Researcher: The target is a large ribosomal subunit protein uL11 C-terminal domain-containing protein, or one domain of it: MPVIVTVDTDTKDFKVEIGTPTVAALIAKETGIEKGSKMPGKEMAGDISFDSLVKVARLKMPSLKVKSLKSAVKTVIGTCVSMGISIDGKNPKEVLAEIDSGKYDDYLEKAT

The starting binder is an antibody Fv: VH: QVQLQESGPGLVKPSQTLSLTCSFSGFSLSTGYVELGWIRQPSGKGLEWLAYIDTDGSTEYNPSLKSRLTISKDTSKNQVSLKITSVTAADTAVYFCARDLASSDAYWGQGTLVTVSS VL: DIQMTQSTSSLSASVGDRVTITCRASQRIYNNLAWYQQKPGKAVKLLIYYTNRLQSGVPSRFSGSGSGTDYTLTISSLQQEDFATYFCQQVRRRPLTFGQGTKLEIK

How does it sit?

Modeller: The complexes are computed models, so every contact and outcome is predicted rather than measured. Numbering is sequential along each chain; binder residues are marked heavy or light, and all others are the target's.

Light Arg92, Arg93 and Arg94 line the target loop from Lys42 to Met44, while light Tyr50 and Arg53 meet Asp47 on a strand. The heavy chain covers the loop from Asp88 to Asn91 and the helix carrying Lys93 and Glu94.

Researcher: What happens in the first round, with heavy p.Tyr33Phe and heavy p.Ser104Ala?

Modeller: Heavy Tyr33 rests against Asn91, Lys93 and Glu94, and heavy Ser104 hydrogen-bonds to the backbones of Asp88 and Gly89. Predicted affinity is much lower, with no reliable pose. Each mutation removes a hydroxyl, and either loss could matter.

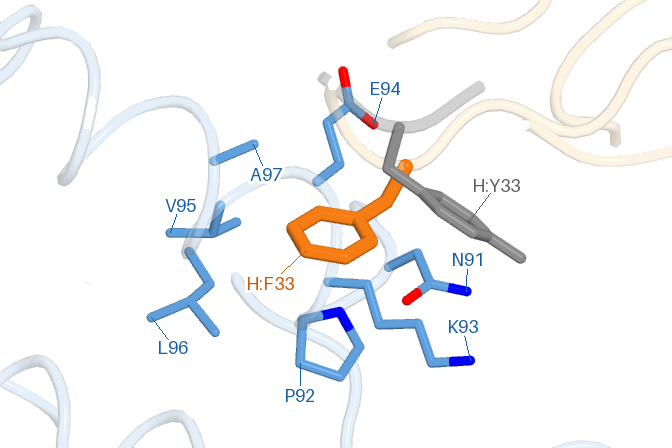
Heavy p.Tyr33Phe is overlaid on the parent pose near target Asn91, Lys93 and Glu94, with the old side chain gray, the new orange and the target blue. The close-ups each come from a single predicted structure, whose polar contacts are dashed; only those that persist from model to model count as bonds in the text.

Researcher: And light p.Tyr30Ser with light p.Arg94Trp?

Modeller: Light Tyr30 grazes Ala45; light Arg94 lies against Lys42, their backbones hydrogen-bonded. The pair is predicted to be strongly deleterious. No dependable pose emerges, but bulky tryptophan might disturb that backbone pairing.

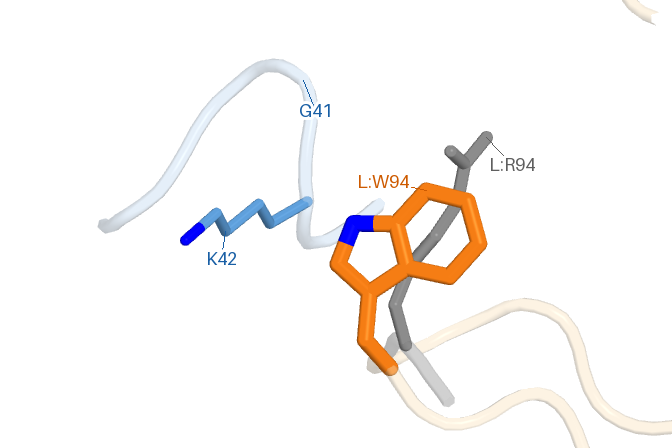
Light p.Arg94Trp is overlaid on the parent pose beside target Gly41 and Lys42.

Researcher: What about light p.Tyr50Asp and light p.Arg93Glu?

Modeller: Light Tyr50 covers Gly46 and Asp47, and light Arg93 forms a salt bridge with Glu43. This is a far poorer predicted binder, and its placement is uncertain. Both mutations put acids where target acids lie, so repulsion is plausible.

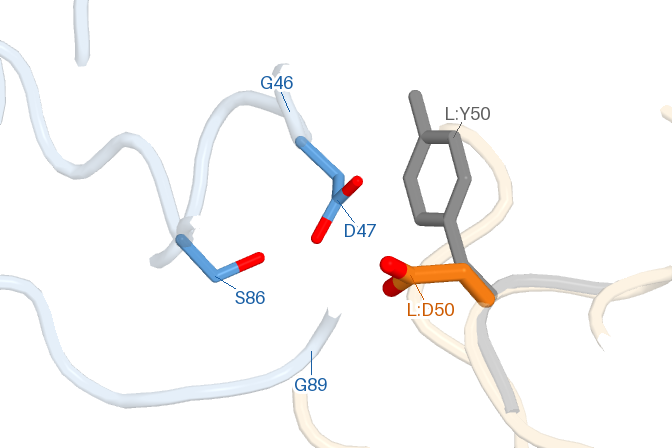
Light p.Tyr50Asp is overlaid on the parent pose beside target Gly46 and Asp47.

Researcher: Heavy p.Glu60Ser with light p.Tyr49Leu?

Modeller: Heavy Glu60 just reaches Lys42, while light Tyr49, a framework residue, leans on Asp88 and Gly89. The mutations are predicted to impair binding severely. The pose is unresolved, though leucine may be a poor substitute for a flat ring against this loop.

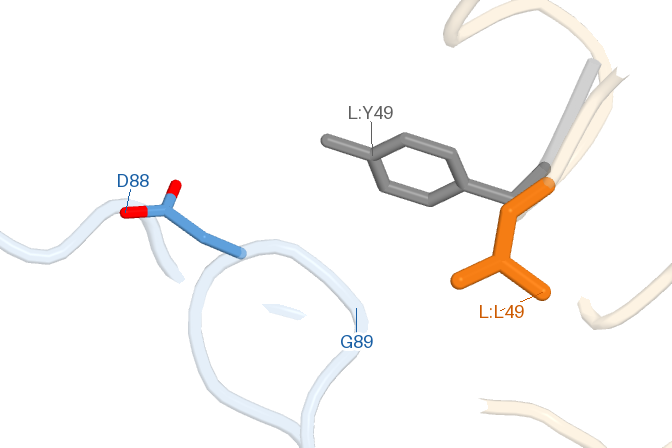
Light p.Tyr49Leu is shown with target Asp88 and Gly89.

Researcher: Light p.Tyr50Val with light p.Arg92Leu?

Modeller: Light Tyr50 sits over Gly46 and Asp47; light Arg92 salt-bridges Glu43 and hydrogen-bonds to the Met44 backbone. Predicted affinity is far lower, without a trustworthy pose. Losing the ring, the charge or both could be responsible.

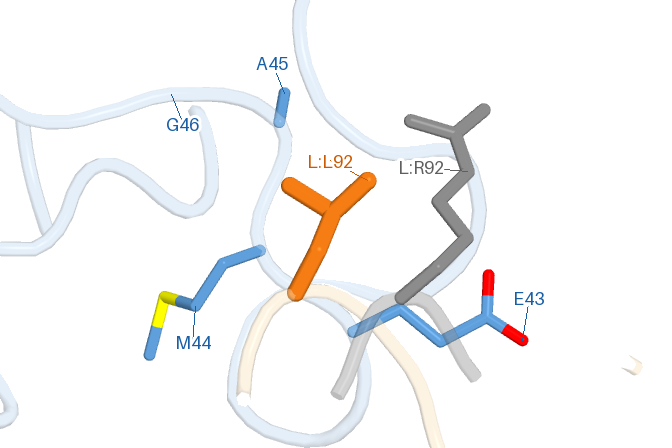
Light p.Arg92Leu is shown with target Glu43 through Gly46.

Researcher: How do heavy p.Ser58Asp and heavy p.Ala102Arg fare?

Modeller: Heavy Ser58 has no lasting contact, and heavy Ala102 only brushes Gly89. The pair is predicted to be beneficial, and both enter the parent sequence, the best design so far.

Heavy Arg102 hydrogen-bonds to the Gly41 backbone and lies against Met44, while heavy Asp58 finds no steady partner. Arginine's reach is therefore the likelier explanation, although the mutations are not separated. Meanwhile, heavy Arg99 loses its Glu94 salt bridge, and heavy Ser103 its Gly89 hydrogen bond.

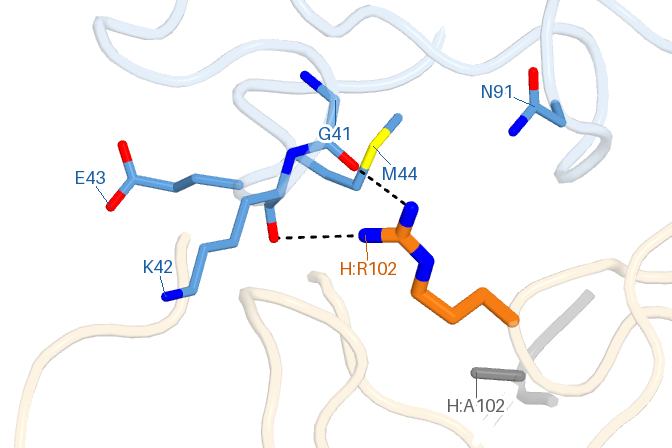
Heavy p.Ala102Arg is shown with target Gly41 through Met44 and Asn91.

Researcher: Next, heavy p.Glu35Leu and light p.Tyr50Arg?

Modeller: Heavy Glu35 hydrogen-bonds to Asn91, and light Tyr50 still covers Gly46 and Asp47. This round is predicted to be very harmful, leaving no credible pose. Any attraction between arginine and Asp47 apparently cannot offset losing the ring and the hydrogen bond.

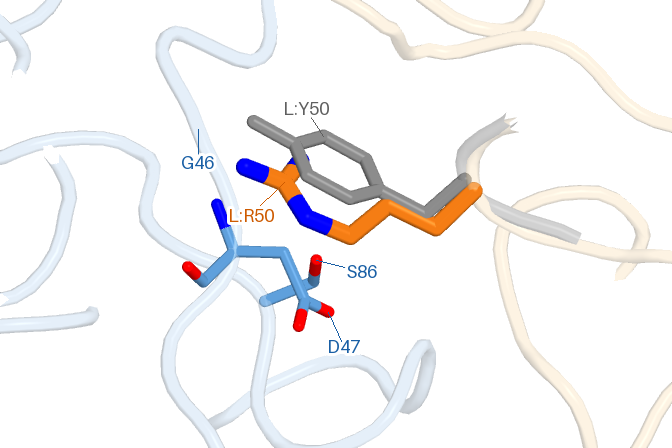
Light p.Tyr50Arg is overlaid on the parent pose near target Gly46, Asp47 and Ser86.

Researcher: And heavy p.Ser103His with light p.Asn32Phe?

Modeller: Heavy Ser103 now hydrogen-bonds to Glu94; light Asn32 touches Met44 and bonds to its backbone. Predicted affinity is higher, and both mutations join the parent sequence.

Heavy His103 bonds to the Gly89 and Asn91 backbones and rests on Lys90 and Asn91. Light Phe32 spreads across Met44, Ala45 and Gly46, an uncharged patch that should suit an aromatic ring. Either could account for the gain.

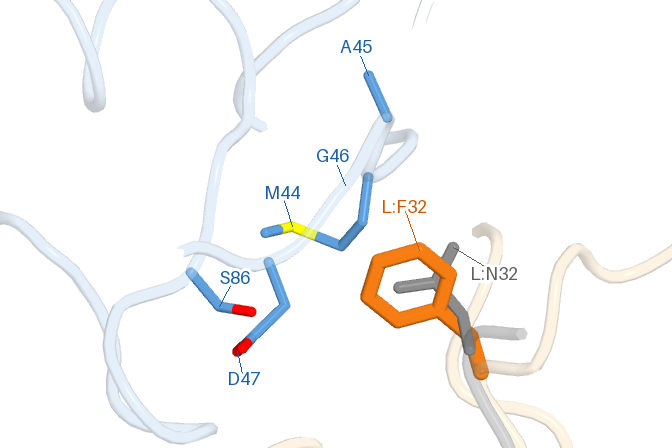
Light p.Asn32Phe is shown with target Met44 through Asp47.

Researcher: Heavy p.Glu35Asn with heavy p.His103Leu?

Modeller: Both existing residues hydrogen-bond to Asn91, and the histidine also to Gly89. The variant is a much poorer predicted binder. Heavy Asn35 makes no stable contact, and heavy Leu103 touches Gly89 through Asn91 without hydrogen bonds. That loop seems to need polar partners.

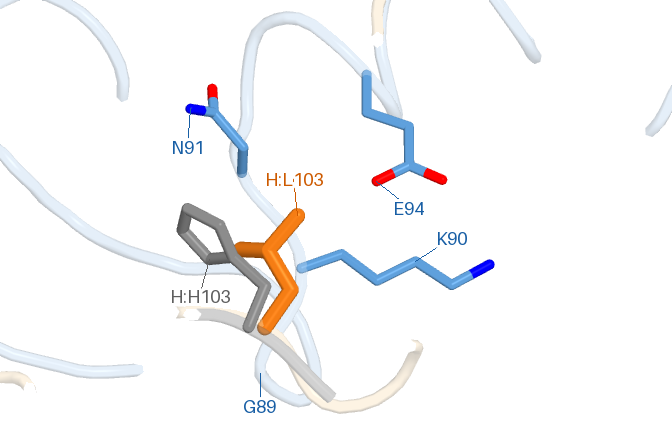
Heavy p.His103Leu is shown with target Gly89 through Asn91 and Glu94.

Researcher: Heavy p.Glu60Asp with light p.Arg92Trp?

Modeller: Heavy Glu60 skims Lys42, and light Arg92 holds Glu43 and the Met44 backbone. The pair is predicted to be highly deleterious. Heavy Asp60 still skims Lys42, but light Trp92 settles on Met44 and Ala45 without arginine's polar bonds. Heavy Arg102 loses Met44 and light Phe32 loses Ala45, suggesting that tryptophan crowds its neighbors.

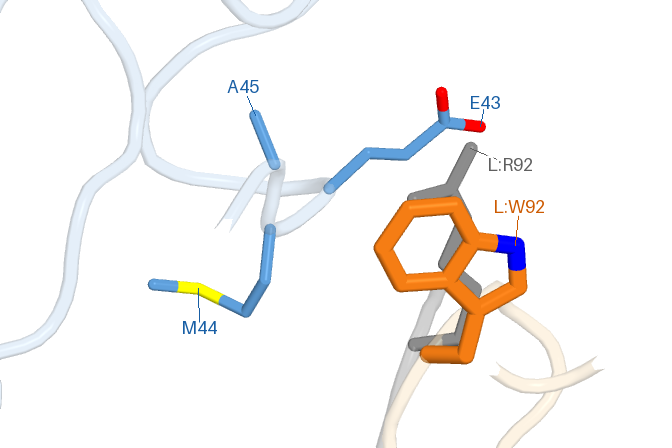
Light p.Arg92Trp is shown with target Glu43, Met44 and Ala45.

Researcher: What of heavy p.Asp100Asn and heavy p.His103Ser?

Modeller: Heavy Asp100 sits near the similarly charged Glu94, while heavy His103 engages Gly89 through Asn91. The combination is predicted to improve binding and becomes the parent sequence.

Heavy Asn100 only grazes Glu94, the restored heavy Ser103 hydrogen-bonds to it, and heavy Asp56 gains a salt bridge with Lys93. Swapping an acid for a neutral amide probably relieves repulsion, though serine's share is unknown.

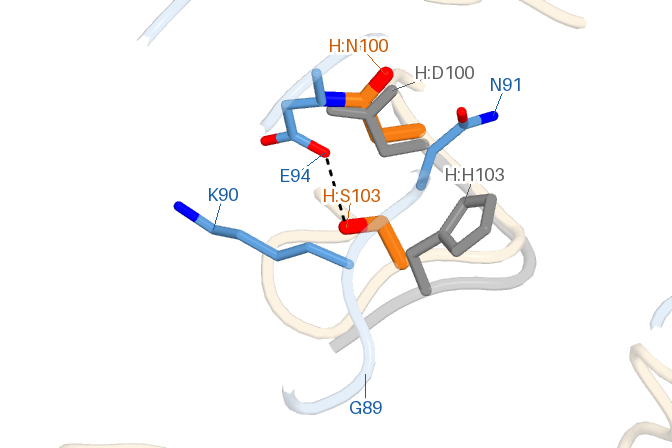
Heavy p.His103Ser and heavy p.Asp100Asn are shown with target Gly89 through Asn91 and Glu94.

Researcher: Heavy p.Ser103Gly with light p.Arg92Ile?

Modeller: Heavy Ser103 bonds to Glu94, and light Arg92 to Glu43 and Met44. Predicted affinity is lower. Heavy Gly103 scarcely meets Gly89; light Ile92 rests on Met44 and keeps the backbone pairing. Both residues lose their bonds to target glutamates, which likely explains the decline.

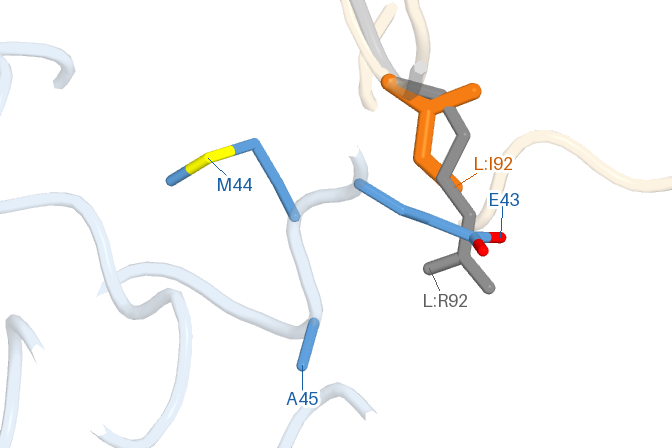
Light p.Arg92Ile is shown with target Glu43, Met44 and Ala45.

Researcher: Heavy p.Asp56Tyr with light p.Arg92Gly?

Modeller: Heavy Asp56 salt-bridges Lys93, as light Arg92 does Glu43. The result is a poorer predicted binder. Heavy Tyr56 has no persistent contact, and light Gly92 keeps only the backbone bond to Met44. Heavy Glu60 also loses a salt bridge it makes with Lys42 in the parent sequence, so reduced charge pairing is a reasonable explanation.

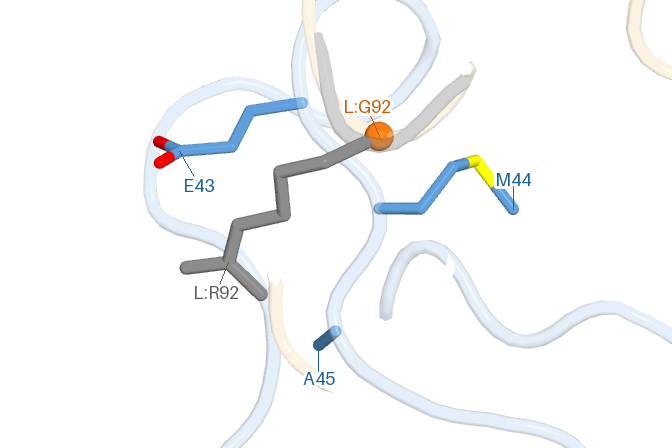
Light p.Arg92Gly is shown with target Glu43, Met44 and Ala45.

Researcher: How about heavy p.Asp56Glu and heavy p.Asp105Tyr?

Modeller: Heavy Asp56 pairs with Lys93, and heavy Asp105 lies near the acidic Glu94. Together the mutations are predicted to impair binding greatly. Heavy Glu56 keeps the salt bridge, while heavy Tyr105 finds no steady partner. Heavy Arg102 loses its hold on Gly41, Lys42 and Met44 and approaches the positive Lys90, perhaps because tyrosine reshapes the heavy CDR3 loop.

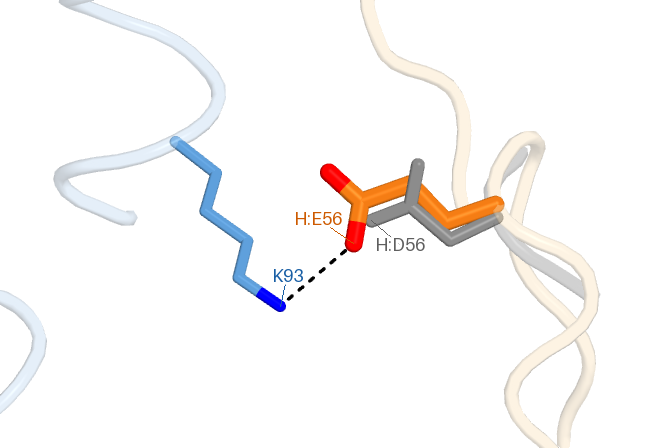
Heavy p.Asp56Glu is shown with target Lys93.

Researcher: Light p.Val91Tyr with light p.Arg92Tyr?

Modeller: Light Val91 brushes Met44, and light Arg92 grips Glu43 and the Met44 backbone. Predicted affinity is much lower. Light Tyr91 adds no contact; light Tyr92 hydrogen-bonds to Glu43 and keeps the Met44 backbone pairing, but cannot form a salt bridge. That loss may contribute, as may the loss of heavy Asp56's bridge to Lys93.

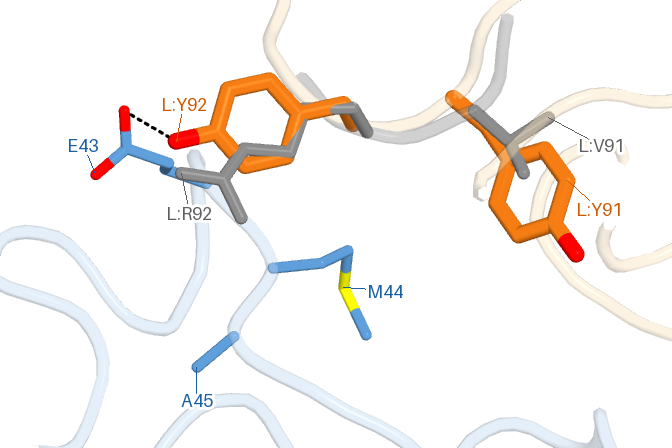
Light p.Arg92Tyr and light p.Val91Tyr are shown with target Glu43, Met44 and Ala45.

Researcher: And heavy p.Glu60Thr with light p.Tyr49Asn?

Modeller: Heavy Glu60 salt-bridges Lys42, and light Tyr49 lies on Gly89. This round is predicted to be very harmful. Light Asn49 hydrogen-bonds to the Gly89 backbone, but heavy Thr60, heavy Arg102 and light Arg93 all lose contacts with Lys42. A looser hold on that loop probably outweighs the new bond.

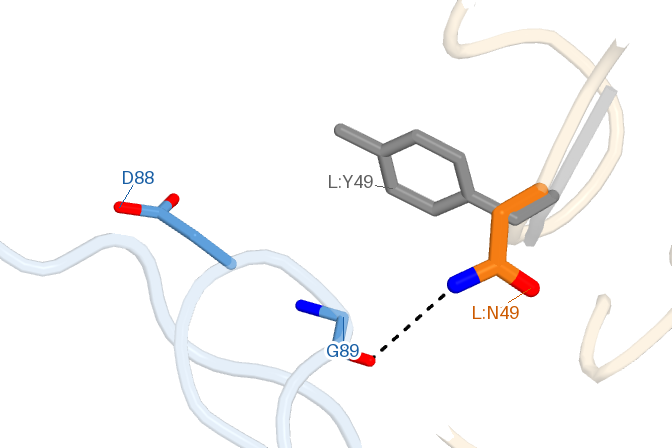
Light p.Tyr49Asn is shown with target Asp88 and Gly89.

Researcher: Which design ranks highest overall?

Modeller: The parent sequence from round eleven: VH: QVQLQESGPGLVKPSQTLSLTCSFSGFSLSTGYVELGWIRQPSGKGLEWLAYIDTDGDTEYNPSLKSRLTISKDTSKNQVSLKITSVTAADTAVYFCARNLRSSDAYWGQGTLVTVSS VL: DIQMTQSTSSLSASVGDRVTITCRASQRIYNFLAWYQQKPGKAVKLLIYYTNRLQSGVPSRFSGSGSGTDYTLTISSLQQEDFATYFCQQVRRRPLTFGQGTKLEIK

It carries heavy p.Ser58Asp, p.Asp100Asn and p.Ala102Arg, plus light p.Asn32Phe. It is a far better predicted binder than the start, with a confidently modelled interface.

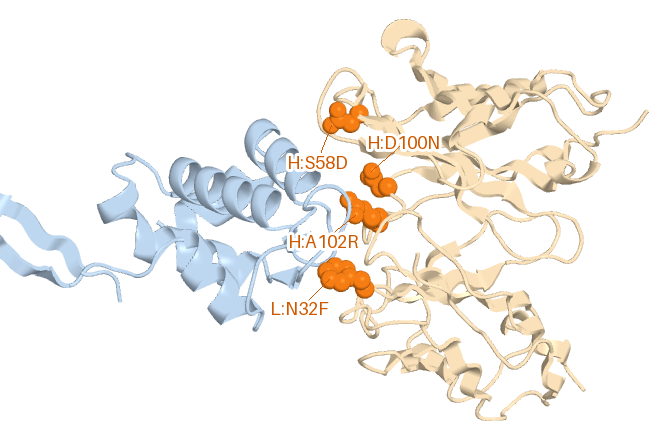
The whole final complex shows the target in pale blue, the binder in pale orange and side chains differing from the start as orange spheres.

Researcher: What does this target want from a binder?

Modeller: Because the mutations come in pairs, individual roles are inferred. Along target Gly41 to Gly46, the predictions favor arginines at light 92, 93 and 94 and heavy 102, which pair with Glu43 or bond to the backbone, and an aromatic ring at light 32. They also favor keeping light Tyr49 against Gly89 and light Tyr50 against Asp47.

The preferred heavy chain offers Glu60 to target Lys42, Asp56 to target Lys93 and Glu35 to target Asn91. It has a neutral amide at heavy 100, near Glu94, and a hydrogen-bonding side chain at heavy 103.

The predictions disfavor adding acids opposite Glu43 or Asp47, trading polar bonds for nonpolar bulk, and replacing light Arg92. Removing a like charge is not always enough: the variant with tyrosine in place of heavy Asp105 has much lower predicted affinity.